# Side-chain choices in a minibinder for a Streptomyces alpha/beta hydrolase

The site on this Streptomyces alpha/beta hydrolase mixes oily side chains, charged groups and polar backbone. A binder must bury the oily parts while making up for the hydrogen bonds that polar groups lose when water is displaced. Here a 76-residue minibinder faces that problem. All structures and all changes in binding come from computation, not from experiment.

Target sequence: MPEIELTAGAFDNYPPGTPGKMLDLACRIPGGVLLMARVLGLKPLRRLPVGLGALTRRPVPAGIADGWPRPLRTDPAIRNDFRRYCLAVRKDELLRAAEGLRTFDRPALVVWAVDDLMMPREHGRRLAELLPRGRLVEIEDSRTLVAEDQPERPAKELRAFVAEASAGGA

Starting binder: GELPKYFKYPGMEELVYEILKKVKGMAVIFPFDFFNPLNILVEIRKLEKEGKLSPEEAKKLRKKFGSGFFSPPYLQ

Modelled complex:
Amino acid sequence: MPEIELTAGAFDNYPPGTPGKMLDLACRIPGGVLLMARVLGLKPLRRLPVGLGALTRRPVPAGIADGWPRPLRTDPAIRNDFRRYCLAVRKDELLRAAEGLRTFDRPALVVWAVDDLMMPREHGRRLAELLPRGRLVEIEDSRTLVAEDQPERPAKELRAFVAEASAGGA
Amino acid sequence: GELPKYFKYPGMEELVYEILKKVKGMAVIFPFDFFNPLNILVEIRKLEKEGKLSPEEAKKLRKKFGSGFFSPPYLQ
């Protein structure tokens, strides 16, 4: 049985959107990541388009939404790790990685959100076009977190893709 | 390797680096978000504290993750 490999795609839009640009700024300012994590812990501010509201169209339960920034709020080591991760990303490396997808000669499914505020819709099309055996599925009424906004359609499409690719012997 | 056994977050597969080096199947690509990498970094610290990763292994893993997760490892 073929292995299923899931990857998160970033492209030439890094830092992605206004939320990504604000996070990048927070990473460059002393105390910025901690301040950001504290602000995201405030219930009235969670749904802002520059915060968690960029990631889903539908509200996420408050306990879950509070948990997402909590490690950044409570653990300086995690905060430093995350800051270093975000600052290490280079756009030219992402572009080279994207061109490398042209050599991935295996079945690939690109699942992209139509209403994404961070990862432009056309980037899903570009990634699918770069892949020799790429297929694109666009999920309407969804932002970045496709599985949170639309739990049924992505799962259906993924199952169909896996079944089709398994029949073909990958 | 041992890294795929320690990454148990929802929606996670092996790290991009390990996946691309061992690929014989298929790939699924979703839009990038920052919580996936955050959860991986939390798990690396947890495993280090539990003694399941040496400080050197944890440092290497954070470096690979930081440079490879946004880009396929075969370009690193």

Each design is compared with the parent sequence, meaning the best one so far. Mutations are always in the binder.

## 1. Val28Gly

What does Val28Gly do in the binder's strand?

It is predicted to be very harmful. Val28 lies against target Leu6, Leu158 and Phe161 and forms backbone hydrogen bonds with Glu5 and Thr7. With glycine, the binder cannot be placed reliably. The likely cause is the loss of a branched side chain that both fills hydrophobic space and favors a strand.

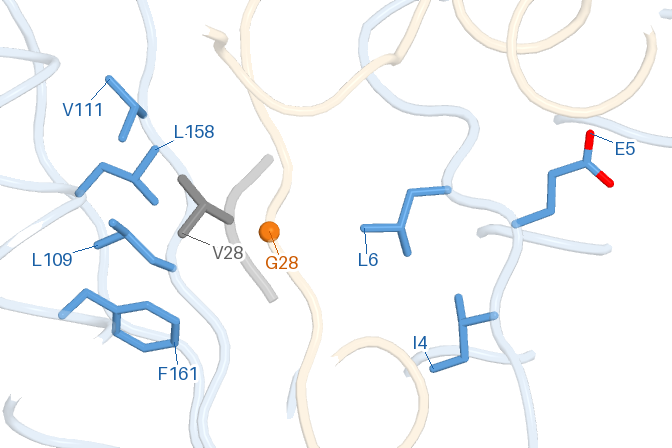
Val28Gly, with the old residue in gray, the new in orange, and target residues including Leu6, Leu158 and Phe161 in blue. In every panel, a dashed line is a polar contact in that particular model; the text goes by what most predictions agree on, which may be fewer bonds.

## 2. Met26Phe

How does Met26Phe fare in the loop before the strand?

It comes out about level in the prediction, so the parent sequence stays. Both side chains meet target Pro107, Phe161 and Ala165. Phenylalanine gives up target Ile4 but adds backbone hydrogen bonds with Glu3 and Glu5. This patch seems to accept either large hydrophobic residue.

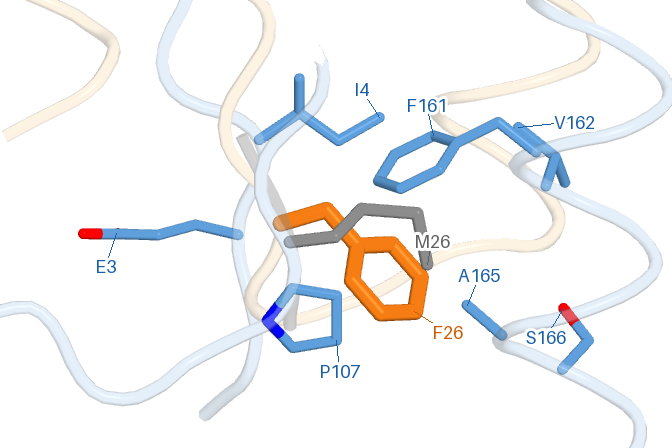
Met26Phe with target Glu3, Pro107, Phe161 and Ala165.

## 3. Gly25Leu, Phe30Arg, Leu41Arg and Tyr74Met

What happens when Leu41Arg in the second helix joins Gly25Leu, Phe30Arg and Tyr74Met in loops?

The design falls far behind in the prediction, with no dependable binding arrangement. Phe30 normally covers target Val111, and Leu41 rests against target Asp81 and Phe82, while binder Gly25 and Tyr74 only graze the surface. Burying two charges is plausibly costly, but no single mutation can be blamed.

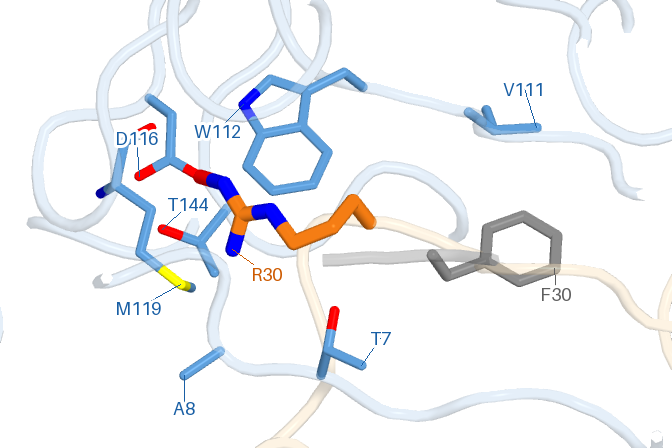
Phe30Arg with target Val111, Trp112, Asp116 and Met119.

## 4. Phe30Met

What is the effect of Phe30Met alone, just after the strand?

It is computed to be unfavorable. The parent's Phe30 contacts target Val111 and shares backbone hydrogen bonds with Thr7 and Gly9, whereas the mutant's placement is uncertain. Methionine is also hydrophobic, so the ring's size or rigidity probably matters.

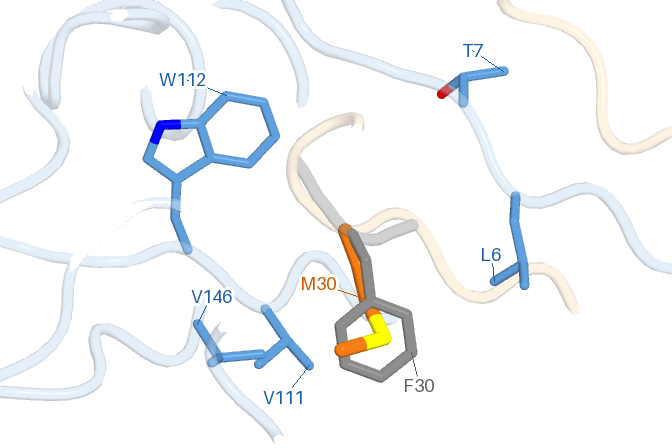
Phe30Met with target Val111, Trp112 and Val146.

## 5. Leu75Glu

How does the binder's tail respond to Leu75Glu?

The mutation is predicted to be harmless, but brings no gain and is not kept. Leucine touches target Ala97 and Gly100, while glutamate finds no lasting partner. Nearby binder Phe69 and Phe70 rearrange their contacts, suggesting an adaptable edge of the interface.

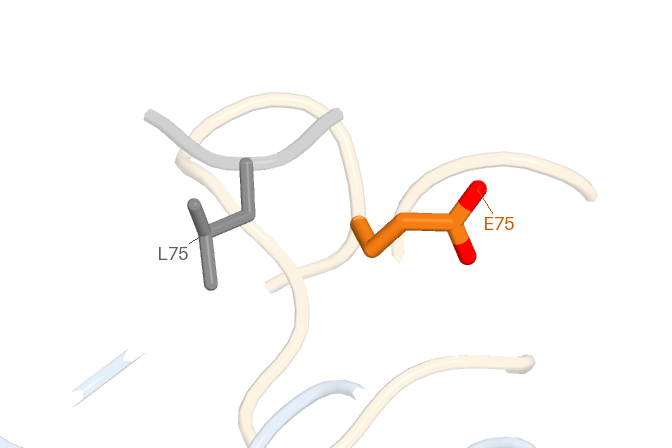
Leu75Glu, with the old binder overlaid on the new pose and no target residue near enough to draw.

## 6. Leu15Arg

What follows from Leu15Arg in the first helix?

This design comes out ahead in the prediction and becomes the parent sequence. Leucine has no stable target contact, whereas arginine just reaches target Pro151, Glu152 and Ala155. Its positive charge may suit the acidic Glu152. Elsewhere, binder Pro10 gains a backbone hydrogen bond to target Trp68, and binder Val16 meets target Ala147.

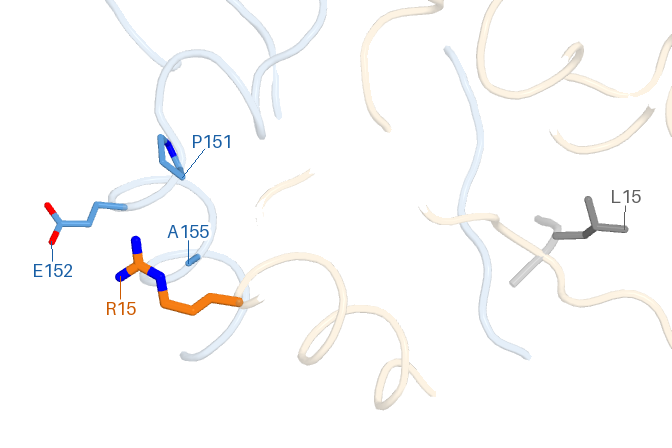
Leu15Arg, overlaid in the new pose, with target Pro151, Glu152 and Ala155.

## 7. Glu13Asn and Ile29Phe

How do Glu13Asn, before the first helix, and Ile29Phe, in the strand, fare together?

The pair is predicted to be helpful, and both are carried forward. Glu13 simply rests on target Pro151, but Asn13 hydrogen-bonds to the backbone of target Ala147 and Pro151 and, through its own backbone, to Glu148.

Phe29 keeps the strand's hydrogen bonds with target Leu109 and Val111 and its contact with Val110, trading Thr7 for Leu101, Leu127 and Leu131. Better polar pairing, fuller hydrophobic packing or both could explain the gain.

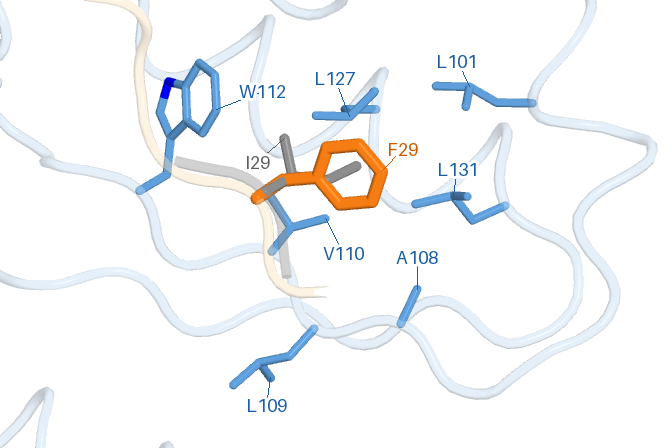
Ile29Phe with target Leu101, Val110, Leu127 and Leu131.

## 8. Gly11Asn and Phe32Leu

What comes of pairing Gly11Asn in a loop with Phe32Leu in the second helix?

The result is computed to be unfavorable. Asn11 gains packing against target Ile64 and Trp68, and Leu32 retains phenylalanine's contact with target Met119. However, binder Tyr9 loses target Leu145 and its hydrogen bond to Glu148. That loss may outweigh the gains, though either mutation could be responsible.

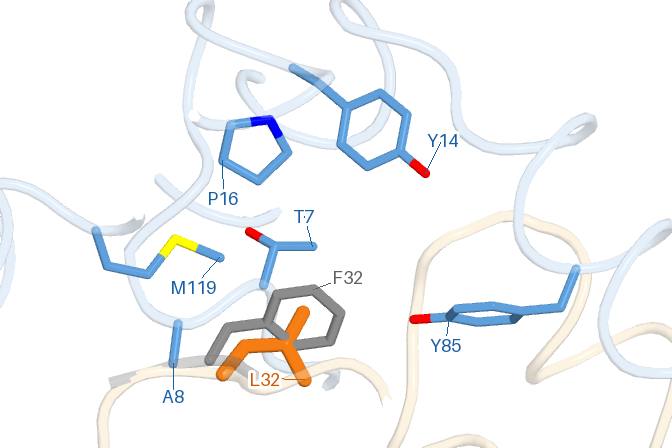
Phe32Leu with target Ala8, Tyr14 and Met119.

## 9. Pro10Ser and Arg45Leu

Where do Pro10Ser in a loop and Arg45Leu in the second helix leave the design?

It lands far behind in the prediction, and the binder shifts. Serine loses proline's contacts with target Gly67 and Trp68, including the backbone hydrogen bond. Leucine cannot replace arginine's salt bridge to target Asp81 and only brushes Asp75 and Ile78. Two likely anchors disappear together, so their separate costs are unknown.

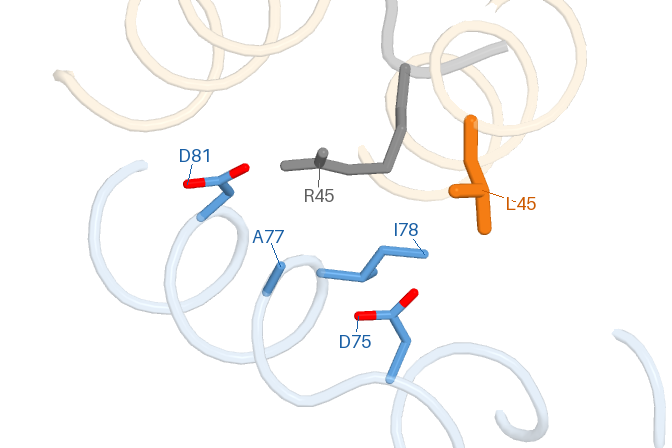
Arg45Leu with target Asp75, Ile78 and Asp81.

## 10. Leu3Phe, Pro31Met, Ser67Trp and Gln76His

What is the combined effect of Leu3Phe, Pro31Met, Ser67Trp and Gln76His?

They are predicted to be harmful. Pro31, at the start of the second helix, fits against target Trp112 and Met119, while methionine only skims target Ala8. Binder positions 3 and 76, near the ends, hold no lasting contact either way, and position 67 in the third helix stays marginal. This makes Pro31Met the likeliest cause, without proving it.

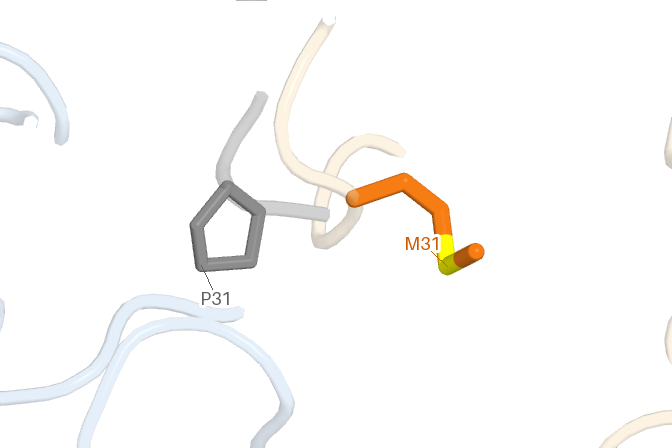
Pro31Met, overlaid in the new pose, with no target residue near enough to draw.

## 11. Phe34Leu

What does Phe34Leu do in the second helix?

It is computed to be roughly neutral and is not kept. Leucine preserves contacts with target Pro16, Gly20 and Leu23, exchanging Tyr14 and Cys86 for Pro19 and Met118. Hydrophobic bulk apparently suffices here without an aromatic ring.

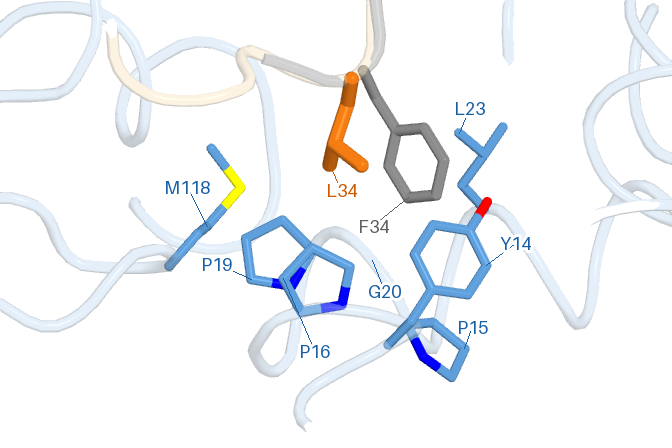
Phe34Leu with target Tyr14, Pro16, Leu23 and Met118.

## 12. Gly25Trp

How does Gly25Trp fare in the loop leading to the strand?

It is computed to be strongly unfavorable. Glycine's backbone hydrogen bond to target Arg106 disappears, and tryptophan offers only a glancing contact with target Glu3. Binder Tyr9 and Pro10 lose contacts too. The loop may need glycine's small size or backbone freedom, which would also fit design 3, containing Gly25Leu.

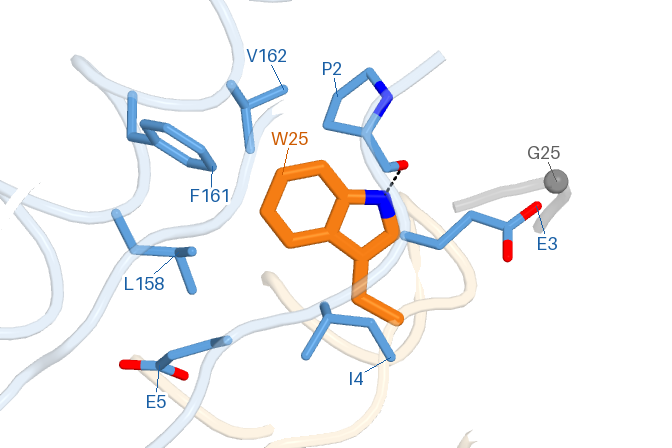
Gly25Trp, overlaid in the new pose, with target Glu3, Ile4 and Phe161.

## 13. Pro10Phe, Ile19Leu, Val23Leu and Tyr74Ile

What happens with Ile19Leu in the first helix plus Pro10Phe, Val23Leu and Tyr74Ile in loops?

The design comes out behind in the prediction. Leu19 keeps isoleucine's contacts with target Ala155, Leu158 and Arg159, and binder position 23 remains peripheral. Phe10, however, loses target Gly67 and Trp68, and Ile74 loses target Ile4, Glu5 and Leu6. Those losses are the more plausible causes, with the first echoing design 9.

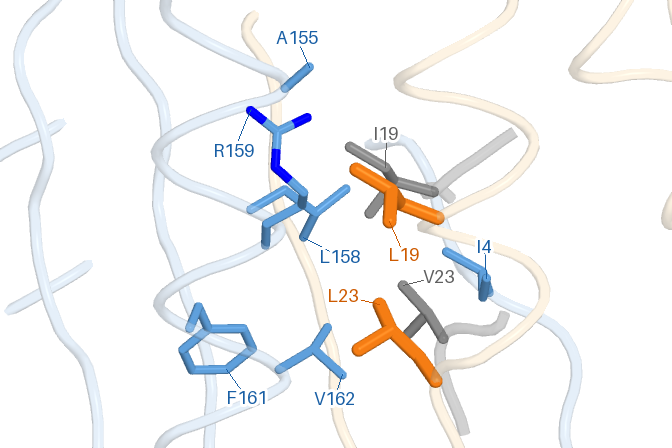
Ile19Leu and Val23Leu with target Ala155, Leu158, Arg159 and Val162.

## 14. Leu3Tyr, Lys5Thr, Phe29Tyr and Pro31Leu

How do Leu3Tyr and Lys5Thr near the N-terminus combine with Phe29Tyr and Pro31Leu?

Together they are predicted to be harmful, and the binder moves. Tyr3 makes no lasting contact, and Thr5 loses lysine's contact with target Glu3. Tyr29 keeps the strand pairing but loses target Leu101 and Leu131, perhaps because its hydroxyl suits that oily patch poorly.

Leu31 retains target Trp112 and Met119 and adds neighbors, yet adjacent binder Phe32 loses target Met119. Extra contacts at one position need not improve the whole.

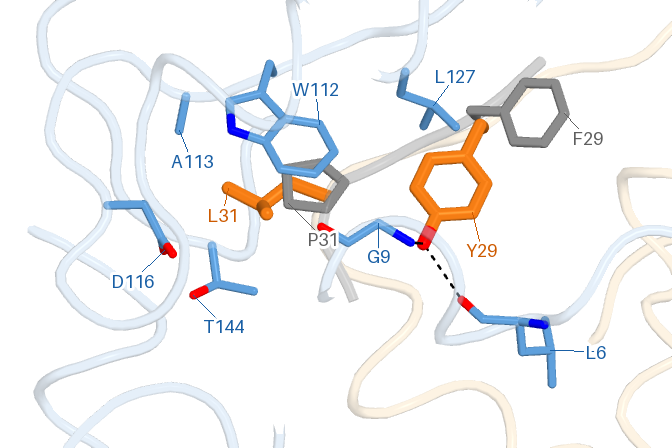
Phe29Tyr and Pro31Leu with target Trp112, Ala113, Asp116 and Leu127.

## 15. Glu2Phe

What is the effect of Glu2Phe near the N-terminus?

It is computed to be favorable and enters the parent sequence. Glu2 sits near the like-charged target Glu3, while phenylalanine has no consistent partner, so relief of repulsion is a reasonable explanation. The binder also shifts, moving its Phe32 from target Met119 onto Thr144 and Leu145.

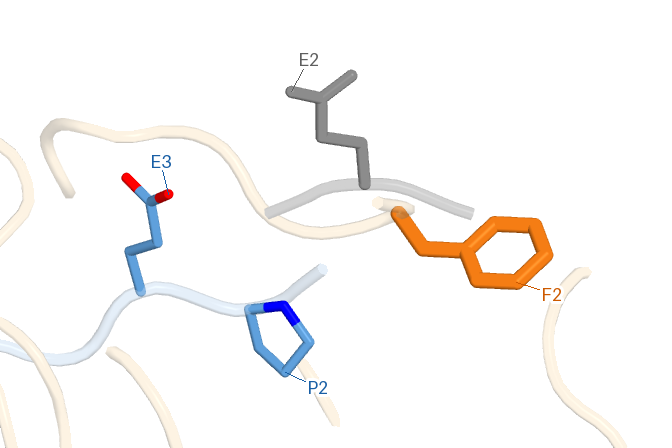
Glu2Phe with target Pro2 and Glu3.

## 16. Asn13Glu and Phe29Ile

What happens when Asn13Glu and Phe29Ile restore two starting residues?

The design drops behind in the prediction, and its placement changes. Glu13 makes a backbone hydrogen bond with target Ala147 but lacks asparagine's side-chain bonds. Ile29 maintains the strand pairing while losing target Leu101, Leu127 and Leu131. This agrees with design 7, again without separating the two positions.

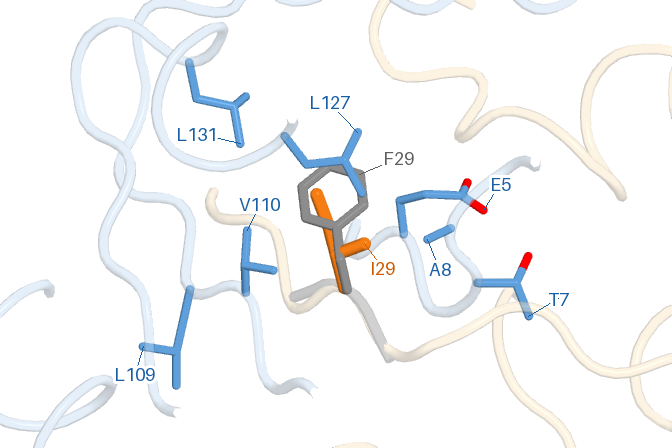
Phe29Ile with target Leu109, Val110, Leu127 and Leu131.

## 17. Ile19Leu, Phe29Ile, Arg62Lys and Gly66Leu

How do Ile19Leu and Phe29Ile fare alongside Arg62Lys and Gly66Leu in the third helix?

The set is predicted to be helpful, and all four are kept. Leu19 holds the same partners, Lys62 preserves the salt bridge to target Asp81, and Ile29 again gives up target Leu101, Leu127 and Leu131. Leu66 settles against target Tyr85, which glycine hardly reaches.

Leucine also favors a helix more than glycine does, making Gly66Leu a plausible but unisolated contributor. A ring at binder position 29 appears dispensable in this combination.

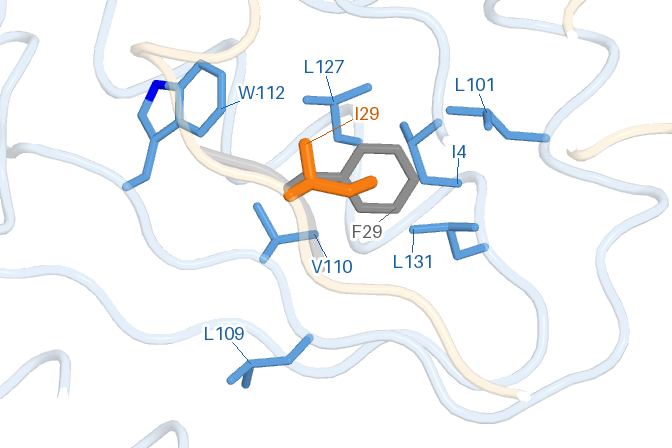
Phe29Ile with target Leu101, Val110, Leu127 and Leu131.

## What the predictions favor

Design 17 is the best overall, with a confidently modelled interface, and comes out far ahead of the start in the prediction. It carries Glu2Phe, Glu13Asn, Leu15Arg, Ile19Leu, Arg62Lys and Gly66Leu.

Its sequence: GFLPKYFKYPGMNERVYELLKKVKGMAVIFPFDFFNPLNILVEIRKLEKEGKLSPEEAKKLKKKFLSGFFSPPYLQ

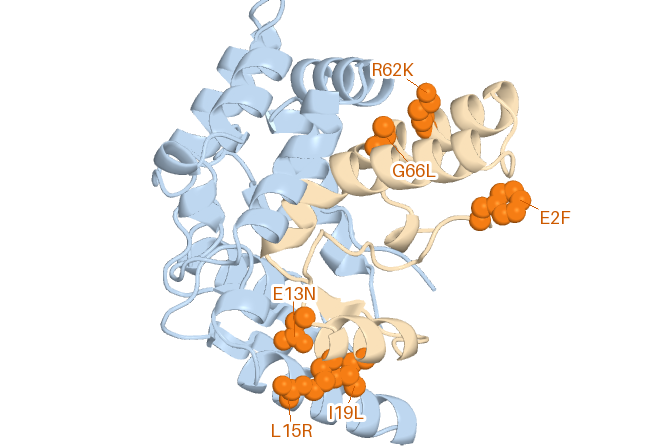
The whole final complex, with the target pale blue, the binder pale orange and side chains that differ from the start as orange spheres.

The predictions favor a binder strand whose Ala27 and hydrophobic residue 29 pair with the target backbone at Pro107, Leu109 and Val111. Single mutations give the clearest support to a small, flexible Gly25, a branched Val28 against target Leu158 and Phe161, and an aromatic Phe30 against target Val111. Binder positions 26 and 34 each tolerate another hydrophobic residue, and position 75 tolerates a charge.

Around this core, the predictions favor arginine at binder position 15 near target Glu152, and an uncharged residue at position 2. Combined mutations give less direct support to prolines at binder positions 10 and 31, a hydrogen-bonding Asn13, leucines at 41 and 66, and a positive residue at 45 facing the target's Asp75 and Asp81 region.

The changes to avoid, by these predictions, are adding bulk at binder position 25, stripping the side chain from 28, replacing the ring at 30 and, probably, putting charges into hydrophobic contacts or acids beside target acids.